A binder for this site on a PaaI family thioesterase had to solve two chemical problems at once: covering aromatic and other nonpolar side chains, and accommodating nearby loops whose charges and backbone groups need polar partners once water is displaced. The candidate was a 65-residue minibinder. All structures and binding outcomes here were predicted by computation, not measured.

Target sequence: MADDATVPVPSAPGAGAGRPTEDGAGEPTPTEGPRGFDGITSFIGMRWEDPQTIRLAIRPELINRGGLLSGVVTYALVDYCMGSTLWAQTSEAEHIATISISINYIQTAVEGEIVCRTELDRRNRSVGILKSEIHHEDGRLMVTAIGSYSIFPARRRLR

Starting binder: MEELSEEFRRAIEIIRKYVERLGMRLAQLSEEFAMVKLRGKLYTILDPESLSEFLKVFEEALREQ

The predicted pose of the binder on its target:
């Protein structure tokens, strides 16, 4: 079976991890699983409440060697939440991809539920700036983040 | 009781077949959450009620084509 798993667009694969899976986009998403979404959301257990809000129940599989919730998990929450937030606030004519995410790990947790909330801070025609926070169910602030995303035309060719 | 995910999955499979015909954009984010853009509006599908509500809009759009 021929595959194009080689991903020649460096920004798209990393950027794609945080955005919704889209049908027929100009940027290929060859890592969509057979179910139309990637396995990272399933493994981590991300549960969207709305496009700007993801909840996660901390499980033992998500705890790092130091006995704390892994920063990779909270990074993933931010990335996916920013992607869904921006996608929801773009038109049918627009695709998105991650440019960069800056994340601050403030404190962590070992149990309970956490919530990532994201807002689109501002955008122009080609770039969106997003802000995220992760809080524990007890109210503690765990993570703050700022991200930038490219916004570009969905249609690659006329006809 | 079975999770919503099987009913959700079957519905998404049907909706996906008509993405190009209706000019929709569909993003499935998890086993239980998807977003659809149809005729300039955003619909979120996350429970049986939101799925039922979207399917009514979906069927209406199909009838109008």
């Amino acid at each position: 079976m021929a595959d194009d798993a080689t991903v020649p667009v460096p920004s798209a694969p990393g950027a794609g991890a945080g955005r919704p899976t889209e049908d027929g986009a100009g940027e290929p998403t060859p890592t969509e699983g057979p179910r139309g979404f990637d396995g990272i959301t399933s493994f981590i257990g991300m549960r969207w409440e709305d496009p700007q809000t993801i909840r996660l129940a901390i499980r033992p599989e998500l705890i790092n060697r130091g006995g704390l919730l892994s920063g990779v998990v909270t990074y993933a929450l931010v990335d996916y939440c920013m992607g869904s937030t921006l996608w929801a606030q773009t038109s049918e004519a627009e695709h998105i991809a991650t440019i960069s995410i800056s994340i601050n790990y403030i404190q962590t947790a070992v149990e309970g539920e956490i919530v990532c909330r994201t807002e689109l801070d501002r955008r122009n025609r080609s770039v969106g700036i997003l802000k995220s926070e992760i809080h524990h169910e007890d109210g503690r602030l765990m993570v703050t983040a700022i991200g930038s995303y490219s916004i570009f035309p969905a249609r690659r060719r006329l006809r | 009781m079975e999770e919503l995910s099987e009913e959700f999955r079957r519905a998404i499979e049907i909706i996906r077949k008509y993405v190009e015909r209706l000019g929709m954009r569909l993003a499935q984010l998890s086993e239980e959450f998807a977003m659809v853009k149809l005729r300039g509006k955003l619909y979120t599908i996350l429970d049986p009620e939101s799925l039922s509500e979207f399917l009514k809009v979906f069927e209406e759009a199909l009838r109008e084509q």

In the starting model, three binder strands lay against target P51, W87 and their neighbours. The binder loop from Q28 to F33 reached target F37 and W48, while binder R25, K37 and G40 hydrogen-bonded to the stretch around target E92. Each variant was made from the best design so far and compared with it, and all edits refer to binder residues.

With A27G, the modelled interface deteriorated. The alanine, in the first strand, had rested against target W87, and the glycine variant could not be placed reliably. Losing the methyl group probably cost some packing and may have made the strand more flexible.

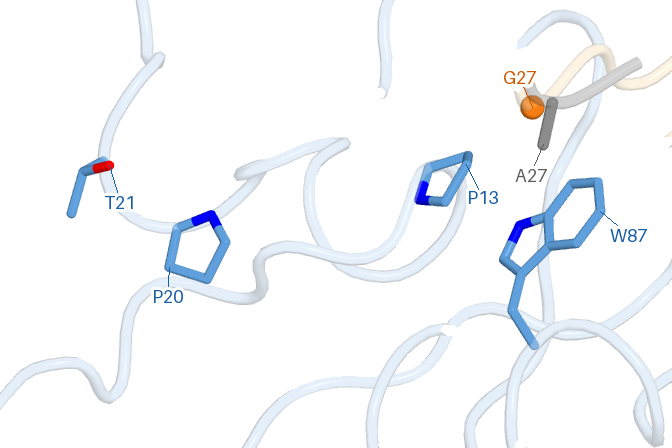
A27G near target W87, with the old side chain in gray, the new residue in orange and target residues in blue. Dashes in these pictures mark polar contacts in a single prediction; the discussion ignores those that don't recur across predictions.

F33Y also made the modelled interface deteriorate. This loop phenylalanine had touched target W48, D50 and P51, whereas tyrosine gave no dependable binding geometry. Since the two differ only by a hydroxyl, that group may have lacked room or a hydrogen-bond partner.

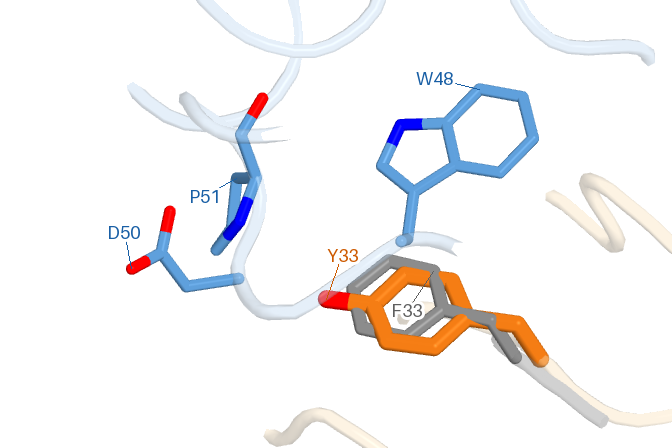
F33Y beside target W48, D50 and P51.

Under Q28H+K37T, the modelled interface deteriorated sharply. Binder Q28 had lain against target F37. K37, in the second strand, had packed along target W87 and E92 and hydrogen-bonded to T90 and to the backbone of W87 and T90. Threonine seems too short to do all that, but the variant's pose was uncertain and neither edit was tested alone.

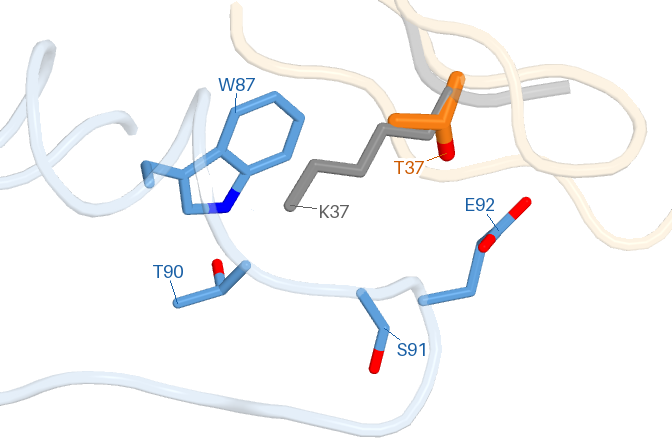
K37T with target W87, T90, S91 and E92, overlaid on the earlier design's pose.

R25N+M35F brought a large deterioration in the modelled interface. R25, in the first strand, had contacted target W87 and E92 and bonded to the backbone of E92 and E94. M35, in the second, had fitted among target P51, S84, W87 and A88. No reliable complex emerged, and either asparagine's shorter reach or a rigid ring replacing flexible methionine could have been responsible.

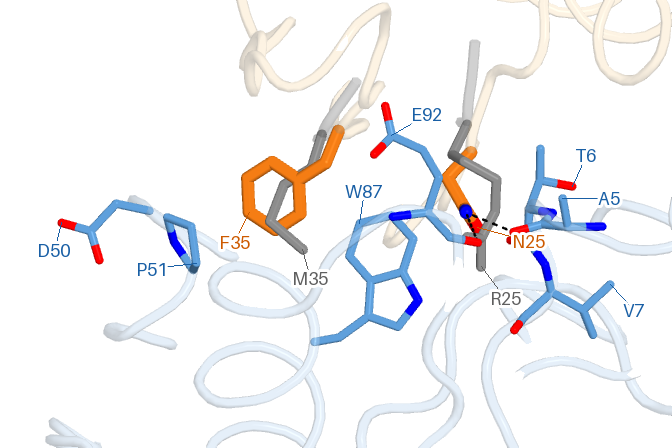
R25N+M35F with target D50, P51, W87 and E92.

The modelled interface deteriorated greatly with V19Y+R25N as well. V19, in the first helix, had made no lasting target contact, so a bulky tyrosine there might have disturbed the binder's own fold. Losing the arginine's contacts was equally plausible, and with the binder's position unresolved, the two explanations could not be separated.

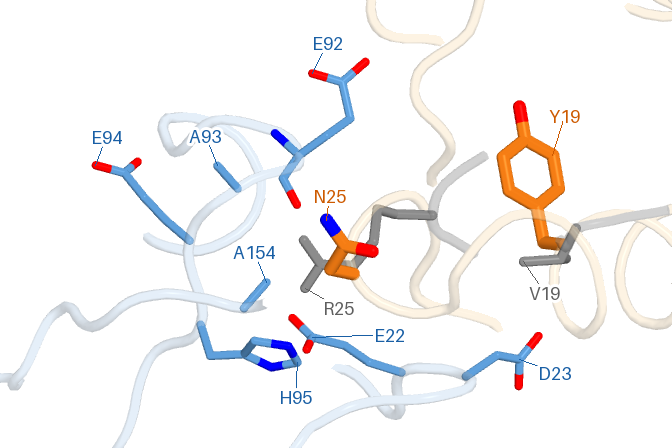
V19Y+R25N superimposed on the earlier pose, with target E92, E94 and H95.

G40K alone caused the modelled interface to deteriorate severely. The backbone of this loop glycine had hydrogen-bonded to target E92. A lysine near a glutamate might look attractive, yet the variant found no convincing pose. Glycine allows backbone angles that other residues disfavor, and the turn may have depended on them.

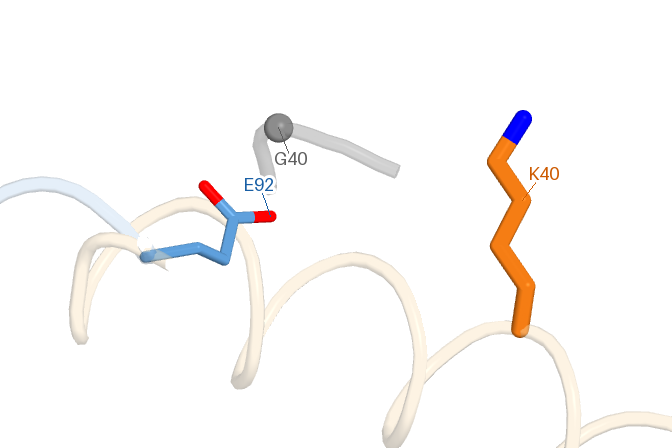
G40K and target E92, with the variant placed on the earlier pose.

After F33M, the modelled interface deteriorated. Methionine kept the position nonpolar, but no trustworthy arrangement replaced the ring's contacts with target W48, D50 and P51. Together with the tyrosine result, this suggested a preference for a flat ring with no polar substituent.

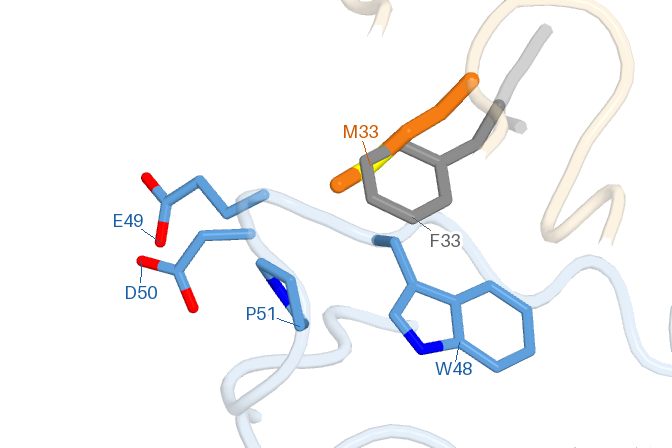
F33M next to target W48, E49, D50 and P51.

E31V+T44S led to a steep deterioration of the modelled interface. Loop residue E31 had formed a salt bridge with target R35 and touched F37, while T44, in the third strand, had met target P51. The edits removed a charge and a methyl group together, and the uncertain structure did not show which mattered more.

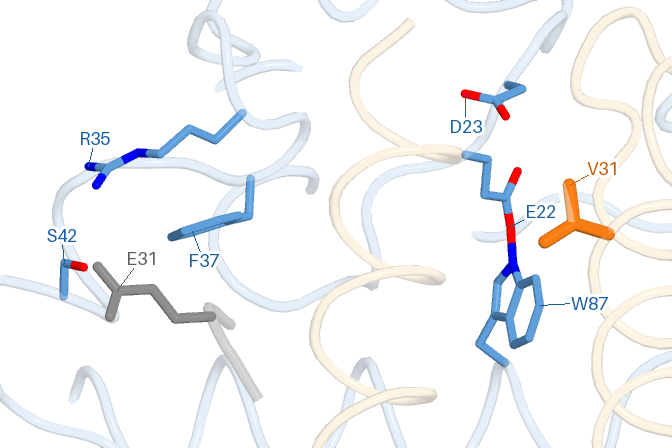
E31V overlaid on the earlier pose, with target R35, F37 and S42.

With S30V+F33N, the modelled interface again deteriorated heavily. Both original loop residues had leaned on target W48, and the variant had no well-defined placement. A small polar residue at binder position 33 would fit poorly with the inferred preference for a ring, although the branched valine could also have contributed.

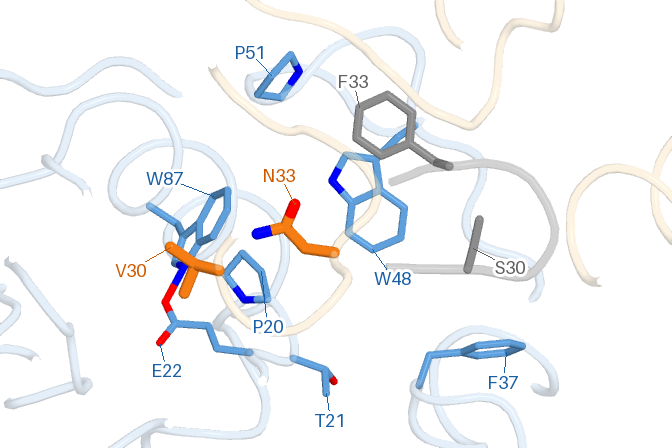
S30V+F33N on the earlier pose, with target F37, W48 and P51.

Q28S+R39W made the modelled interface deteriorate markedly. Binder Q28 had packed against target F37, whereas R39, in the loop after the second strand, had only grazed target E92. Serine offers less packing surface and tryptophan might have crowded the turn, but there was no credible pose to check either idea against.

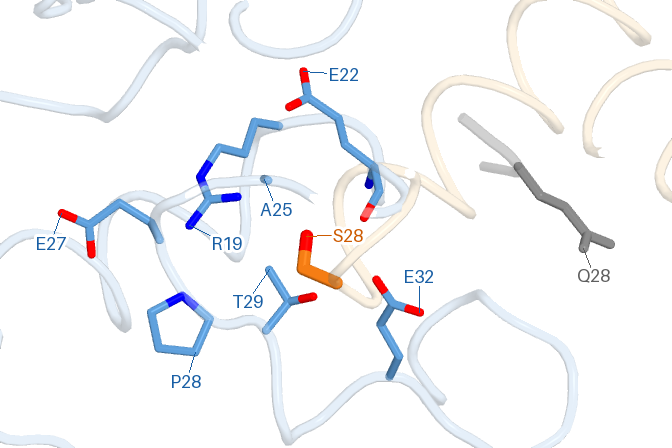
Q28S superimposed on the earlier pose, with target residues including R19, E27 and E32.

R25V+A27N left the modelled interface essentially unchanged. V25 still touched target W87 and E92 but lacked the arginine's bonds to the target backbone, and N27 took over the alanine's contact with W87. The binder shifted, and its K37 gained packing and a hydrogen bond to the backbone at target S91, perhaps offsetting the loss. The starting sequence remained the best design so far.

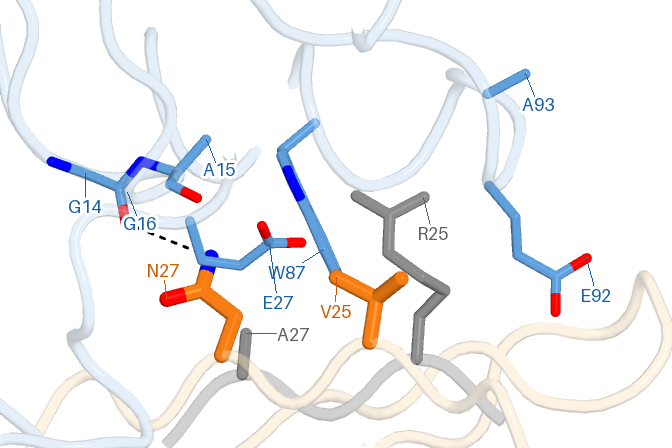
R25V+A27N with target G14, A15, W87 and E92.

A large deterioration of the modelled interface followed Q28G+E31Y. Both replaced residues had contacted target F37, and E31 had also paired with target R35. The binder could no longer be positioned with confidence. A looser loop, the missing charge or the added bulk could each have played a part.

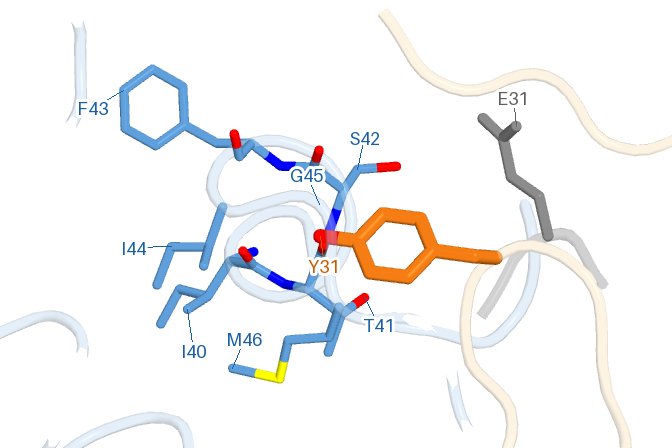
E31Y laid over the earlier pose, with target residues I40 through M46.

With A27N+L29P, the modelled interface improved greatly. N27 kept the contact with target W87, and P29 packed against target W48 as leucine had. The pose shifted, and the backbone of P29 gained a hydrogen bond to target T41. Proline restricts backbone motion, so it may have held the loop with its carbonyl ready to accept that bond. A27N had already appeared in a neutral pair, which hinted at the proline's importance without isolating it. Both edits were carried forward.

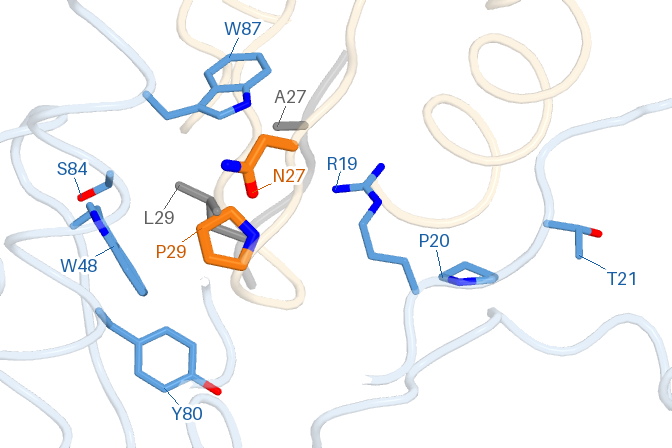
A27N+L29P with target W48, Y80, S84 and W87.

On this new background, R39Y made the modelled interface deteriorate sharply. The backbone of binder R39 had by now formed a hydrogen bond to target E92, and the tyrosine variant had no reliable pose. Tyrosine has the same backbone groups, so that contact alone did not explain the result. A positive charge near the glutamate may have helped.

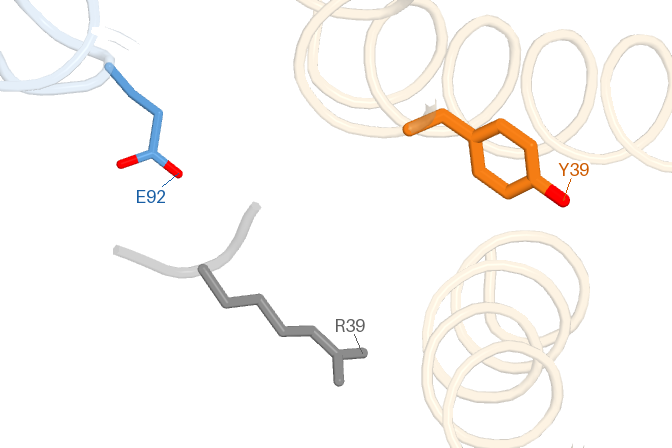
R39Y and target E92, overlaid on the earlier design's pose.

The modelled interface deteriorated with R25K. In a shifted pose, lysine retained the packing on target W87 and E92 and the bond to the E92 backbone, but lost the arginine's bonds to the E94 backbone and H95. Arginine's branched head group can probably bridge more partners than a single amine. The neutral R25V+A27N variant, however, suggested that its loss could be offset in another setting.

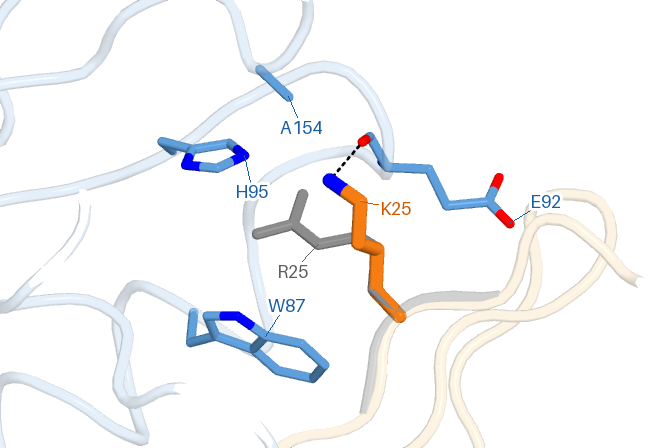
R25K with target W87, E92 and H95, showing the old binder laid onto the new pose.

L38Y improved the modelled interface. Leucine, in the second strand, had only brushed target E92, whereas Y38 hydrogen-bonded to it through its own backbone. Binder R25 meanwhile lost its packing against target W87. Because the new bond did not involve the ring, tyrosine may have acted indirectly, by adjusting how the strand sat. The edit joined A27N+L29P in the best design so far.

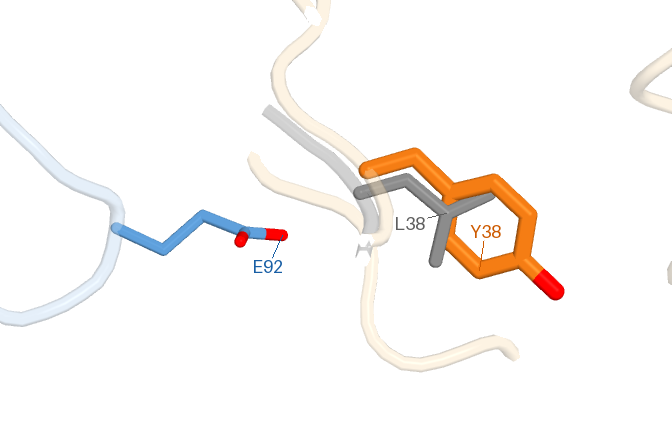
L38Y beside target E92.

P29V produced a large deterioration in the modelled interface. Proline had touched target G14 and W48 and made the backbone bond to T41, of which valine kept only the W48 contact. As the pose moved, binder R16 lost target G36 and binder F33 lost target D50. Leucine and valine both reached W48 without bonding to T41, so proline's advantage probably lay in shaping the loop.

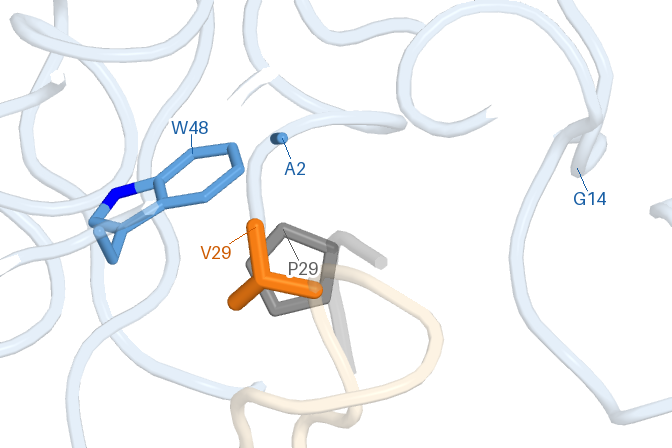
P29V with target A2, G14 and W48.

The best design overall carried A27N+L29P+L38Y, and its modelled interface was confidently predicted and greatly improved over the start: MEELSEEFRRAIEIIRKYVERLGMRLNQPSEEFAMVKYRGKLYTILDPESLSEFLKVFEEALREQ

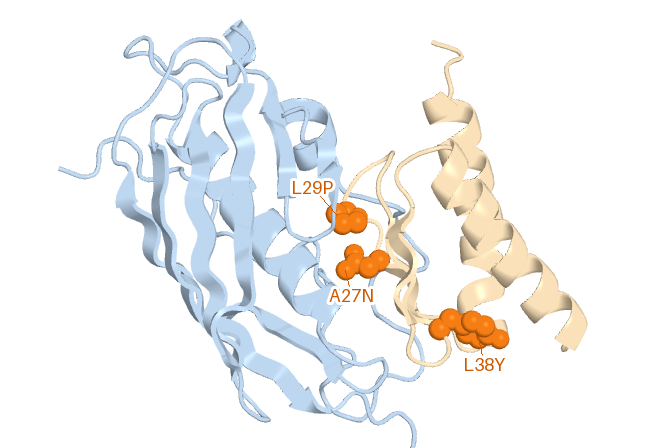
The whole final complex, with the target in pale blue, the binder in pale orange and the side chains that differ from the start as orange spheres.

For this target, the predictions favored a well-shaped binder loop against target W48, with proline at 29 presenting its backbone to target T41 and phenylalanine at 33 covering target W48, D50 and P51. Around target W87, the final model used binder M35 and L42 for nonpolar packing, K37 for both packing and hydrogen bonds, and N27, which also bonded to the backbone of target G14. Binder Q28 and E31 covered target F37. These assignments around W87 and F37 rested mainly on contacts and paired edits, so they were less certain.

Near target E92, the predictions favored arginine over lysine at binder position 25, and a turn of Y38, R39 and G40 that offered hydrogen bonds from its backbone. The single edits they disfavored also included glycine at 27, valine at 29, tyrosine or methionine at 33, tyrosine at 39 and lysine at 40. Matching charge or hydrophobicity was not enough in these models, where side-chain shape and backbone placement appeared to matter too.